# Fitting a nanobody to an AlpA family regulator

The target is an AlpA family phage regulatory protein from Pseudomonadales, or possibly one domain of it. The binding site is a largely helical surface with a hydrophobic center and polar edges.

Target sequence: MNSDQEIIRLSELPRLFSVSKSSIYVWIKQGLLPRPFRLGIGCSAMLRSEVHDILCFYASCPTLEEKRAFIANLPSQQAQRR

Starting nanobody: EVQLVESGGGLVQPGGSLRLSCAASGYTFSSAGHGWYRQAPGKGREFVAAIFRTGNIFYADSVKGRFTISRDNSKNTVYLQMNSLRAEDTAVYYCAAQTLDGGVSIYWGQGTQVTVSS

Here is the predicted structure of the unmutated complex.
């Protein structure tokens, strides 16, 4: 895939999810979005492929429990749980 | 026009197997996420399994190890192989497609009845 960006910066998430920036931080804290990885001081991001999968999954209006289970099982989060 | 047509439902004994199919048309199949959901009488819709355009797969805990989702991009079809069926699996099973084309859209099939009883 010839993508110019393989990551999505946290600053882009409010637009992609159509929610406030504060909602993004609350959702991360509550396990409803993956923990971002750091690119540097004040710079955090998520994998584009995972954000895409999250948007698709959330379109089906899953329960909070289903969302948390989905996020916990993302490849990026499985590695962190070890 | 997006269409999703489920088939393969029926009556089966506990411990038995069924394979559901979902024939899709009207969108770029290989670029979408797909899933199976179910709704038992008197209950809300429950997530069962999903397969995303990347090939990533996710199962509900209640079906993990018993159900297998798969797809065939050449036939625009999503499958759900259901093994070791239990009475609690009785429900109408719905196929869904999730597209990201200027926004997030979800499309639903009509559903197919699965009944597990002795």
């Amino acid at each position: 895939m010839n993508s110019d960006q393989e990551i999505i910066r946290l600053s882009e998430l409010p637009r992609l999810f159509s929610v406030s920036k504060s909602s993004i931080y609350v959702w991360i804290k509550q396990g409803l979005l993956p923990r971002p990885f750091r690119l540097g001081i004040g710079c955090s991001a998520m994998l584009r492929s995972e954000v895409h999968d999250i948007l698709c999954f959330y379109a089906s209006c899953p329960t909070l429990e289903e969302k948390r289970a989905f996020i916990a099982n993302l490849p990026s989060q499985q590695a962190q749980r070890r | 026009e997006v269409q999703l047509v489920e088939s393969g439902g029926g009556l089966v004994q506990p411990g038995g197997s069924l394979r559901l199919s979902c024939a899709a048309s009207g969108y770029t199949f290989s670029s979408a996420g797909h899933g199976w959901y179910r709704q038992a009488p008197g209950k809300g819709r429950e997530f069962v399994a999903a397969i995303f355009r990347t090939g990533n797969i996710f199962y509900a805990d209640s079906v993990k190890g018993r159900f297998t989702i798969s797809r065939d991009n050449s036939k625009n079809t999503v499958y759900l192989q259901m093994n070791s069926l239990r009475a609690e699996d009785t429900a109408v099973y719905y196929c869904a497609a999730q597209t990201l084309d200027g926004g997030v859209s979800i499309y639903w099939g009509q559903g197919t009845q699965v009944t597990v009883s002795s």

Numbering runs sequentially along each chain, with no antibody scheme. Every structure and every change in binding described here is computed, with no measurement to confirm it.

At the start, the nanobody's CDR3 lies along the target helix from H52 to S60. From CDR2, F52 and F58 both touch the target's F57 and F70, while R53 hydrogen bonds to target H52. Framework residues Y37, R45 and F47 add hydrogen bonds around target S60, C61 and E66.

In each round, a script mutates the reference, meaning the best design so far. Mutated residues always belong to the nanobody.

## The loops along the H52–S60 helix

Round 1 introduces G33A+R53G, and the result is a better predicted binder. In CDR1, glycine 33 had no steady contact, whereas alanine's methyl group rests on target C56. In CDR2, removing the arginine gives up its packing and hydrogen bond with target H52. The new nonpolar contact may outweigh that loss, though the mutations are not tested separately. This becomes the reference.

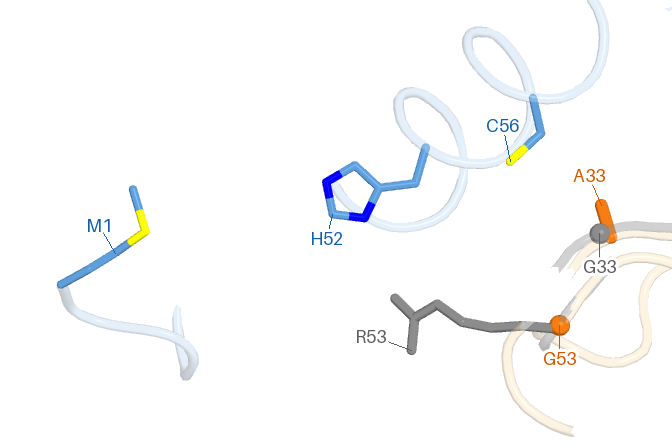
G33A and R53G near target H52 and C56, with old side chains in gray, new ones in orange and target residues in blue. In every panel, a dashed line is a polar contact in that particular model; only those that persist from model to model count as bonds in the text.

In round 2, N56D+F58L+I106A is strongly disfavored by the calculation, and no reliable bound structure emerges. The nanobody's F58 had covered target F57, A69, F70 and N73, and its I106 had touched target A59 and S60, so both replacements remove hydrophobic bulk. The new aspartate could also repel target D53, which the asparagine grazed. The reference stays.

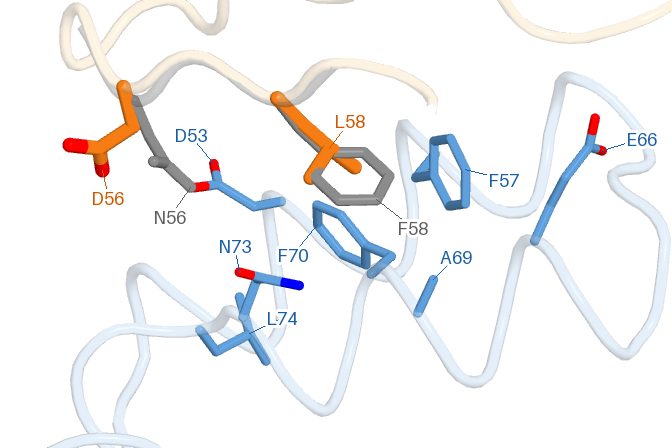
F58L and N56D laid onto the earlier pose, near target D53, F57 and F70.

With V104L+I106V in round 3, the modelled interaction gets stronger. Valine 104 touched only target L55, while the longer leucine also reaches A59. Valine 106 keeps target A59 but lets go of S60, which framework W108 now contacts. The nanobody's N56 also gains a hydrogen bond to target D53. Nonpolar CDR3 side chains seem to fit the helix better in this arrangement, and both mutations carry forward.

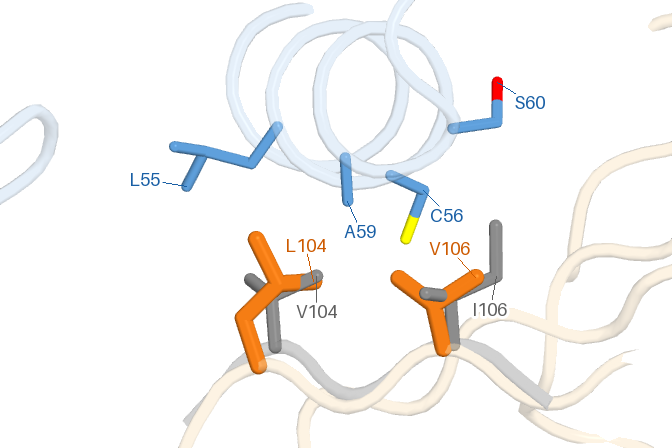
V104L and I106V beside target L55, C56, A59 and S60.

Round 4 tries T54V+L104R, which is expected to hurt badly. The model cannot place this variant with confidence. Threonine 54 touched target S49 and hydrogen bonded to D53, a bond valine's side chain cannot make. Arginine 104 brings a charge where leucine met the nonpolar L55 and A59 of the target. Either could be responsible, and neither is kept.

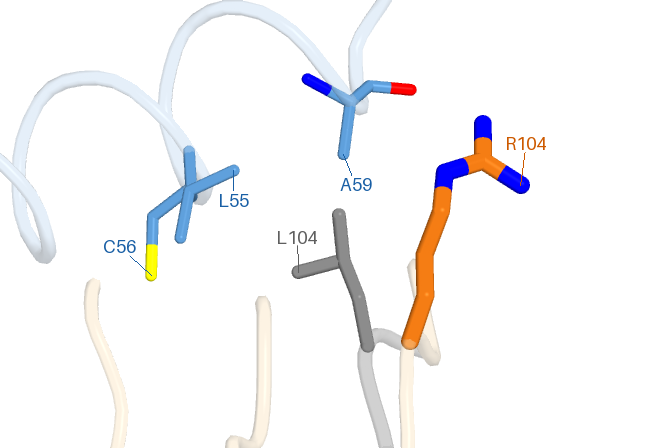
L104R laid onto the earlier pose, beside target L55, C56 and A59.

Q98F+L104I, in round 5, gives a much poorer predicted binder. Phenylalanine 98 extends the glutamine's contact with target C56 to A59 and S60, while isoleucine 104 keeps target L55 but loses A59. The ring may crowd CDR3, or isoleucine's earlier branch may shorten its reach. Touching more of the helix from one position is no guarantee of progress, and the reference is unchanged.

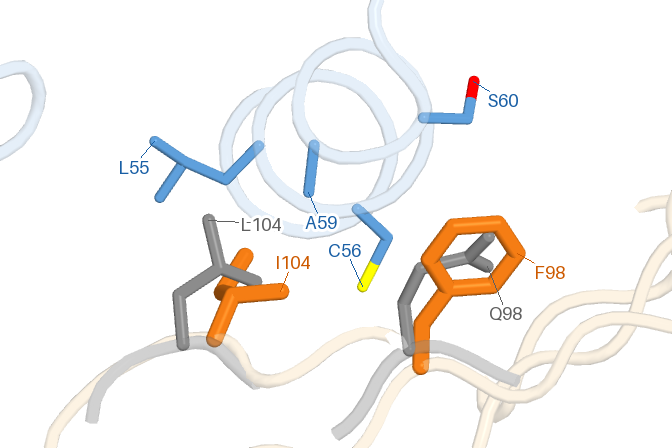
Q98F and L104I against target L55, C56, A59 and S60.

## CDR2 and the patch around target F57 and F70

Round 6 combines N56F+F58W+L100H and is computed to be highly unfavorable. Phenylalanine 56 trades a hydrogen bond to target D53 for packing on F70, L74 and P75. Tryptophan 58 meets the same target residues as its predecessor. In CDR3, histidine 100 only brushes target H52 and C56, where leucine sat firmly. That looser fit may contribute, as may crowding between the new CDR2 rings. The variant is dropped.

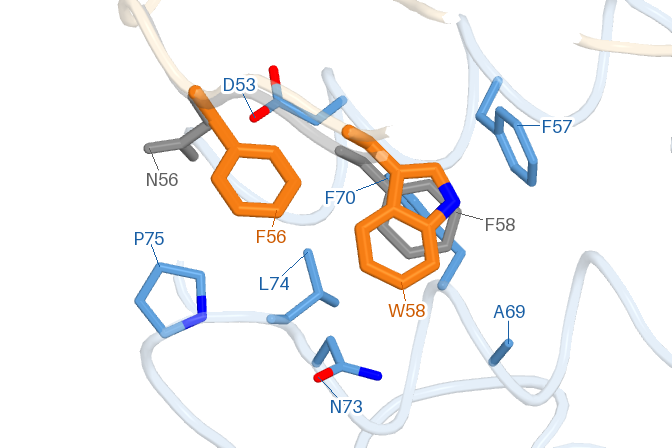
F58W and N56F near target F57, F70, L74 and P75.

The modelled interaction becomes far weaker with F52Y+V106D in round 7, leaving no dependable pose. The nanobody's F52 lay against target D53, C56, F57 and F70, a mostly nonpolar setting where tyrosine's hydroxyl may not fit. Aspartate 106 also puts a charge where valine touched target A59. The reference holds.

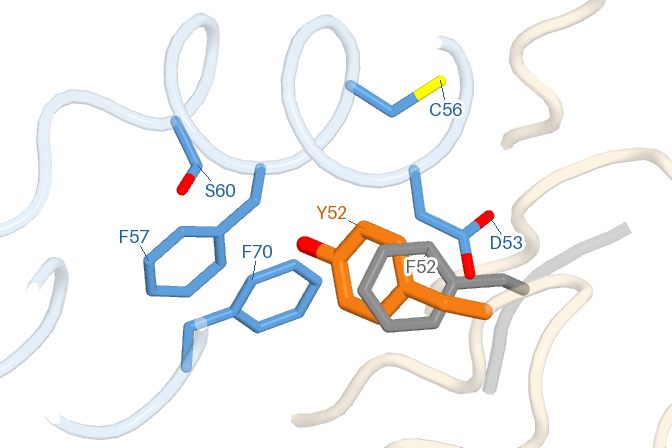
F52Y among target D53, C56, F57 and F70.

For round 8, the mutations are F52Y+T54V+Q98R, and the calculation disfavors them heavily. The binding position is uncertain here too. Besides adding that hydroxyl, the set removes threonine's ability to bond with target D53 and places a long, charged side chain where glutamine met target C56. With several plausible causes, none can be singled out, and the set is discarded.

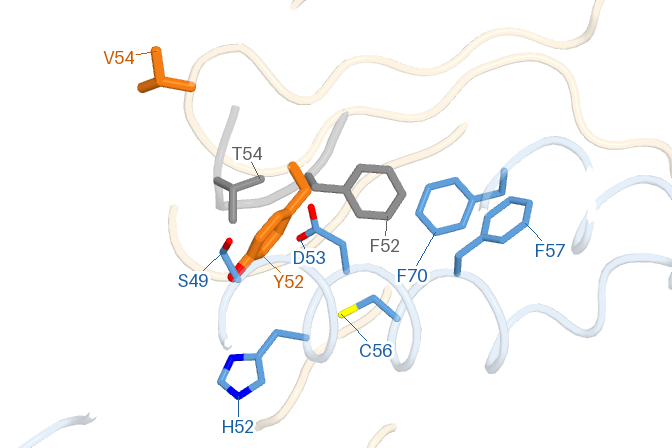
F52Y and T54V laid onto the earlier pose, near target S49, D53, F57 and F70.

Round 9 brings F52R+Q98V, a far poorer predicted binder with no trustworthy complex. Arginine 52 could in principle pair with target D53, but it sacrifices the ring that met target F57 and F70. Valine 98 also changes the shape presented to target C56. Neither is retained.

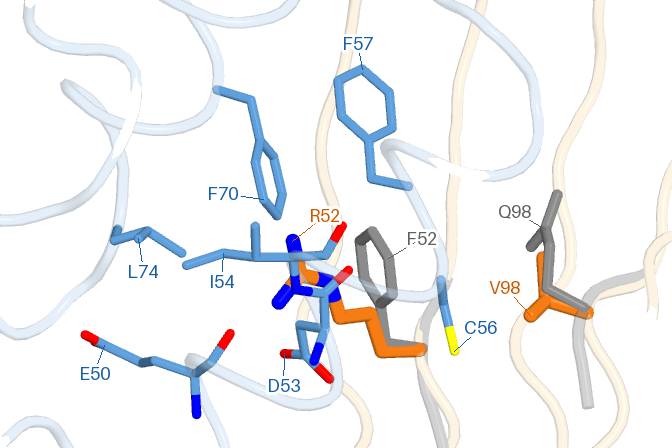
F52R and Q98V laid onto the earlier pose, near target D53, C56, F57 and F70.

In round 10, F58L+V106I is expected to hurt greatly, and the model finds no convincing placement. Isoleucine 106, by target A59, merely restores the starting residue, so suspicion falls on position 58. Leucine is hydrophobic, but it probably cannot match a flat ring's coverage of target F57, A69, F70 and N73. The reference remains the round 3 design.

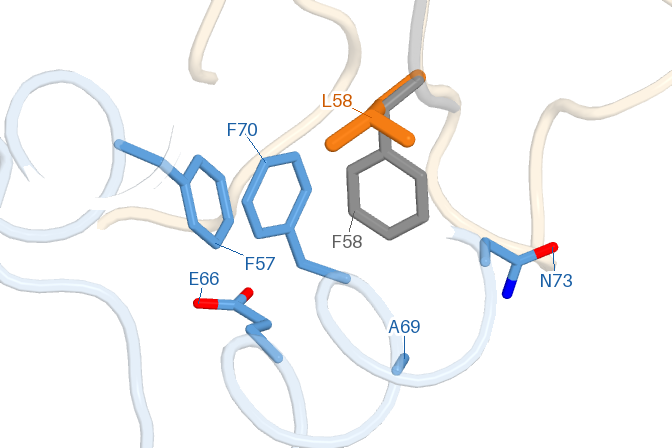
F58L laid onto the earlier pose, facing target F57, A69, F70 and N73.

## The rim and center of the site

Round 11 makes G53R+N56R+L100M, and the calculation favors it. Arginine 53 recovers the packing and hydrogen bond with target H52. Arginine 56 leaves target D53 to bond with the backbone of N73 and lie along L74 and P75, while methionine 100 keeps leucine's contacts with target H52 and C56. Elsewhere, the nanobody's F52 loses target C56, and its T54 loses the bond to target D53.

Arginine plausibly suits these edges because its long stem can pack while its tip makes hydrogen bonds. The return of arginine 53 also suggests that its removal was not what helped in round 1. The three mutations share the credit and form the new reference.

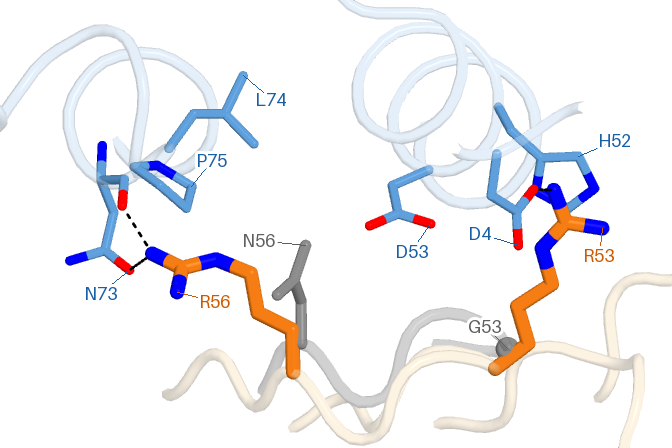
N56R and G53R near target H52, D53, N73, L74 and P75.

A33R+V106A, in round 12, is computed to be very unfavorable and yields no reliable pose. Alanine 33 sat directly against target C56, probably with little room for an arginine. Alanine 106, meanwhile, offers less surface to target A59 than valine did. Both are set aside.

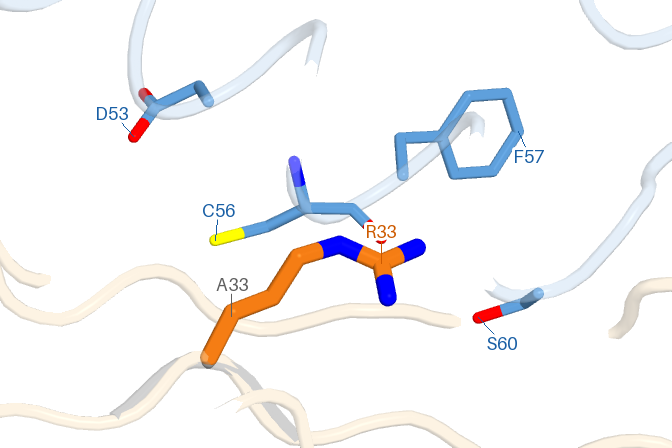
A33R laid onto the earlier pose, near target D53, C56, F57 and S60.

Round 13 tests R53L+F58L, and the modelled interaction weakens sharply, with the pose left unresolved. Leucine 53 cannot hydrogen bond to target H52 through its side chain, but even glycine was tolerated there earlier. Losing the ring that faces target F57 and F70 looks the likelier cause, since F58L has now fared poorly with different partners. The reference stands.

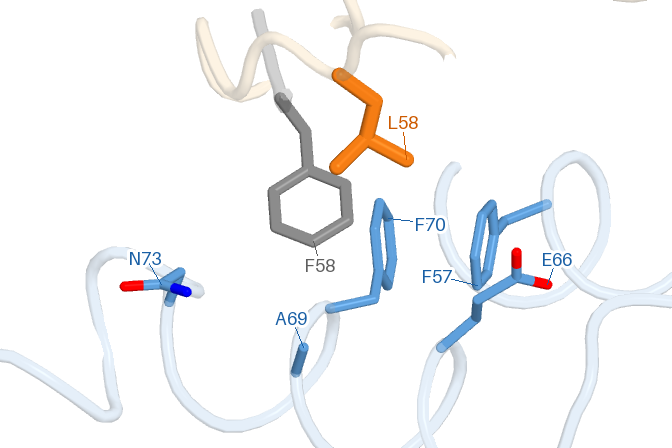
F58L beside target F57, A69, F70 and N73.

## The aromatic core and its neighbors

In round 14, F52Y+L104P makes a much poorer predicted binder that the model cannot confidently dock. Tyrosine again alters the ring touching target D53, F57 and F70. Proline removes leucine's reach across target L55, C56 and A59, and may distort CDR3. Nothing carries forward.

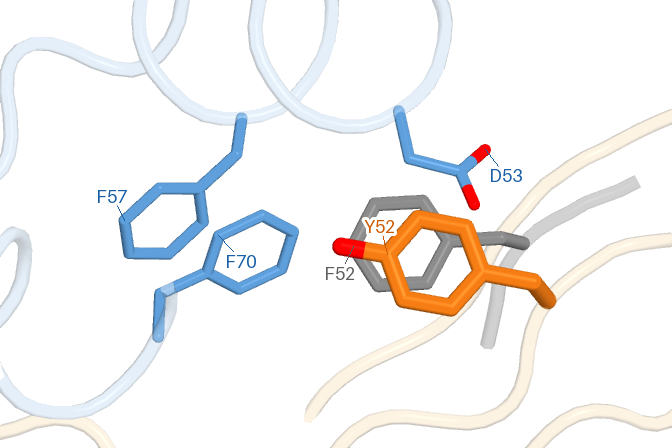
F52Y next to target D53, F57 and F70.

The calculation strongly disfavors round 15's F52K+I57V, and no clear binding mode appears. The nanobody's I57 only skimmed target N73, so trimming it seems a minor change. More probably, a flexible, charged lysine cannot replace the phenylalanine against target F57 and F70, even with acidic D53 nearby. The reference is kept.

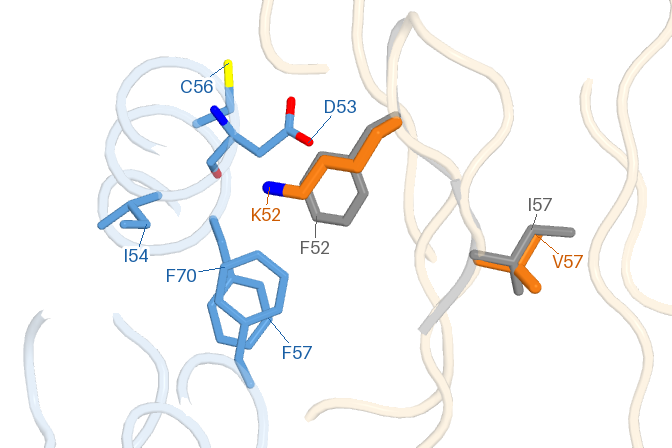
F52K and I57V laid onto the earlier pose, near target D53, F57 and F70.

Round 16 applies F52R+R56M+M100V, which is expected to hurt severely and leaves the complex uncertain. Along with losing the central ring, the nanobody gives up the arginine tip that bonded to the backbone of target N73, and shortens the side chain on target H52 and C56. The variant is not adopted.

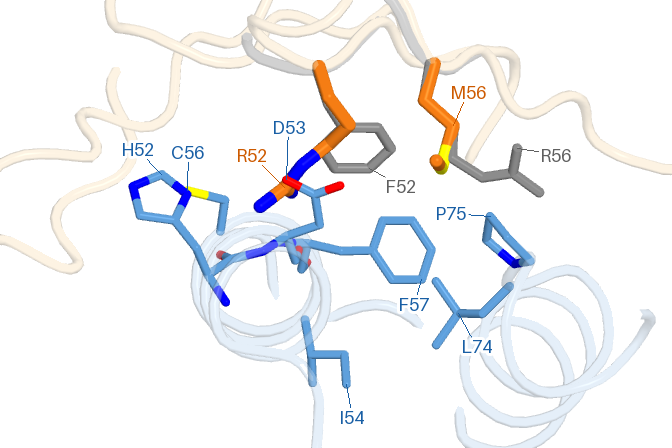
F52R and R56M laid onto the earlier pose, near target D53, F57, L74 and P75.

With F58Y+M100T in round 17, the modelled interaction is far weaker and no credible pose forms. Tyrosine keeps a ring but adds a hydroxyl at the mostly nonpolar patch of target F57, A69 and F70. Threonine is shorter and more polar than the methionine that covered target H52 and C56. Either change could spoil the fit, and the reference persists.

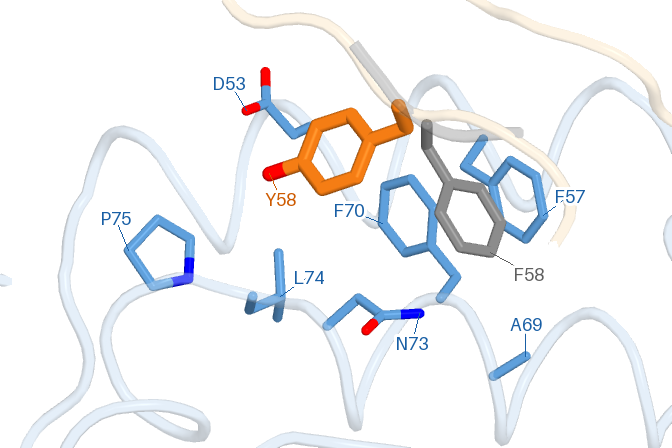
F58Y near target F57, A69, F70 and N73.

## The polar edge at target H52 and D53

Round 18's R53T+T54N+M100V is computed to be unfavorable. Threonine 53 hardly reaches target H52, valine 100 keeps H52 but loses C56, and the nanobody's R56 loses its backbone bond to target N73. In exchange, the previously unengaged position 54 bonds to target D53, and the nanobody's F52 regains target C56. These gains apparently fall short, so the reference stays.

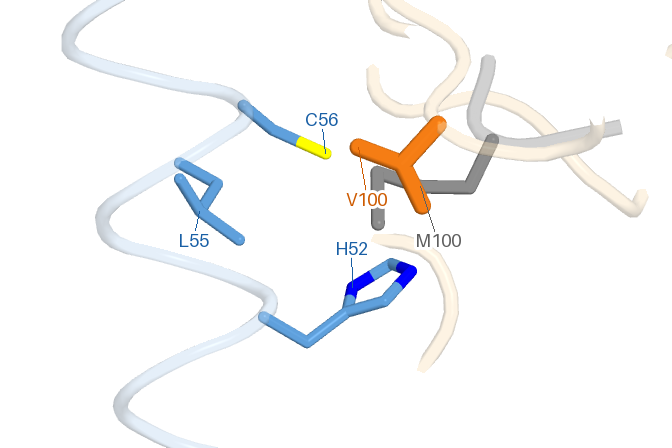
M100V beside target H52, L55 and C56.

In round 19, R53S+R56N+Q98A is a poorer predicted binder. Serine 53 has no steady contact with target H52, and asparagine 56 abandons target N73, L74 and P75 for a bond to D53. The nanobody's T54 also bonds to target D53, and alanine 98 still touches target C56. Bonds to that aspartate seem not to replace the arginines' wider reach, and the variant is left behind.

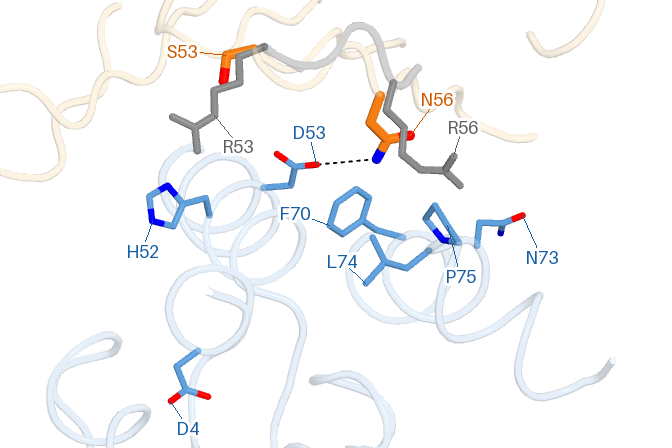
R56N and R53S near target H52, D53, N73, L74 and P75.

## What this target wants

The best design overall comes from round 11. It differs from the start by G33A+N56R+L100M+V104L+I106V and is a far better predicted binder, with a confidently modelled interface.

Final nanobody: EVQLVESGGGLVQPGGSLRLSCAASGYTFSSAAHGWYRQAPGKGREFVAAIFRTGRIFYADSVKGRFTISRDNSKNTVYLQMNSLRAEDTAVYYCAAQTMDGGLSVYWGQGTQVTVSS

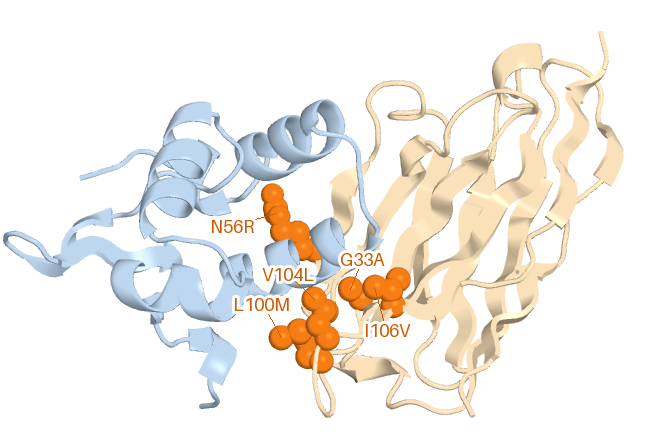
The whole final complex, with the target in pale blue, the nanobody in pale orange and side chains that differ from the start as orange spheres.

Because mutations always came in groups, preferences at single positions are inferences. The predictions most consistently favor phenylalanine at nanobody positions 52 and 58, against target F57 and F70. Every variant that replaced either was computed to be far worse, even with another aromatic residue.

Along the target's H52–S60 helix, they favor closely fitting, uncharged side chains on the nanobody: small A33 and medium-sized Q98 on target C56, long M100 across target H52 and C56, L104 over target L55, C56 and A59, and V106 on target A59. At the rim, they favor arginines at nanobody positions 53 and 56, reaching target H52 and N73–P75, although position 53 can tolerate glycine. The nanobody's framework supports this arrangement, with Y37, R45 and W108 at target S60, and F47 at target F57 and E66.

The calculations argue against putting charges in the nonpolar center, adding a bulky residue at nanobody position 33 or 98, shortening position 100, or trading rim contacts for hydrogen bonds to target D53.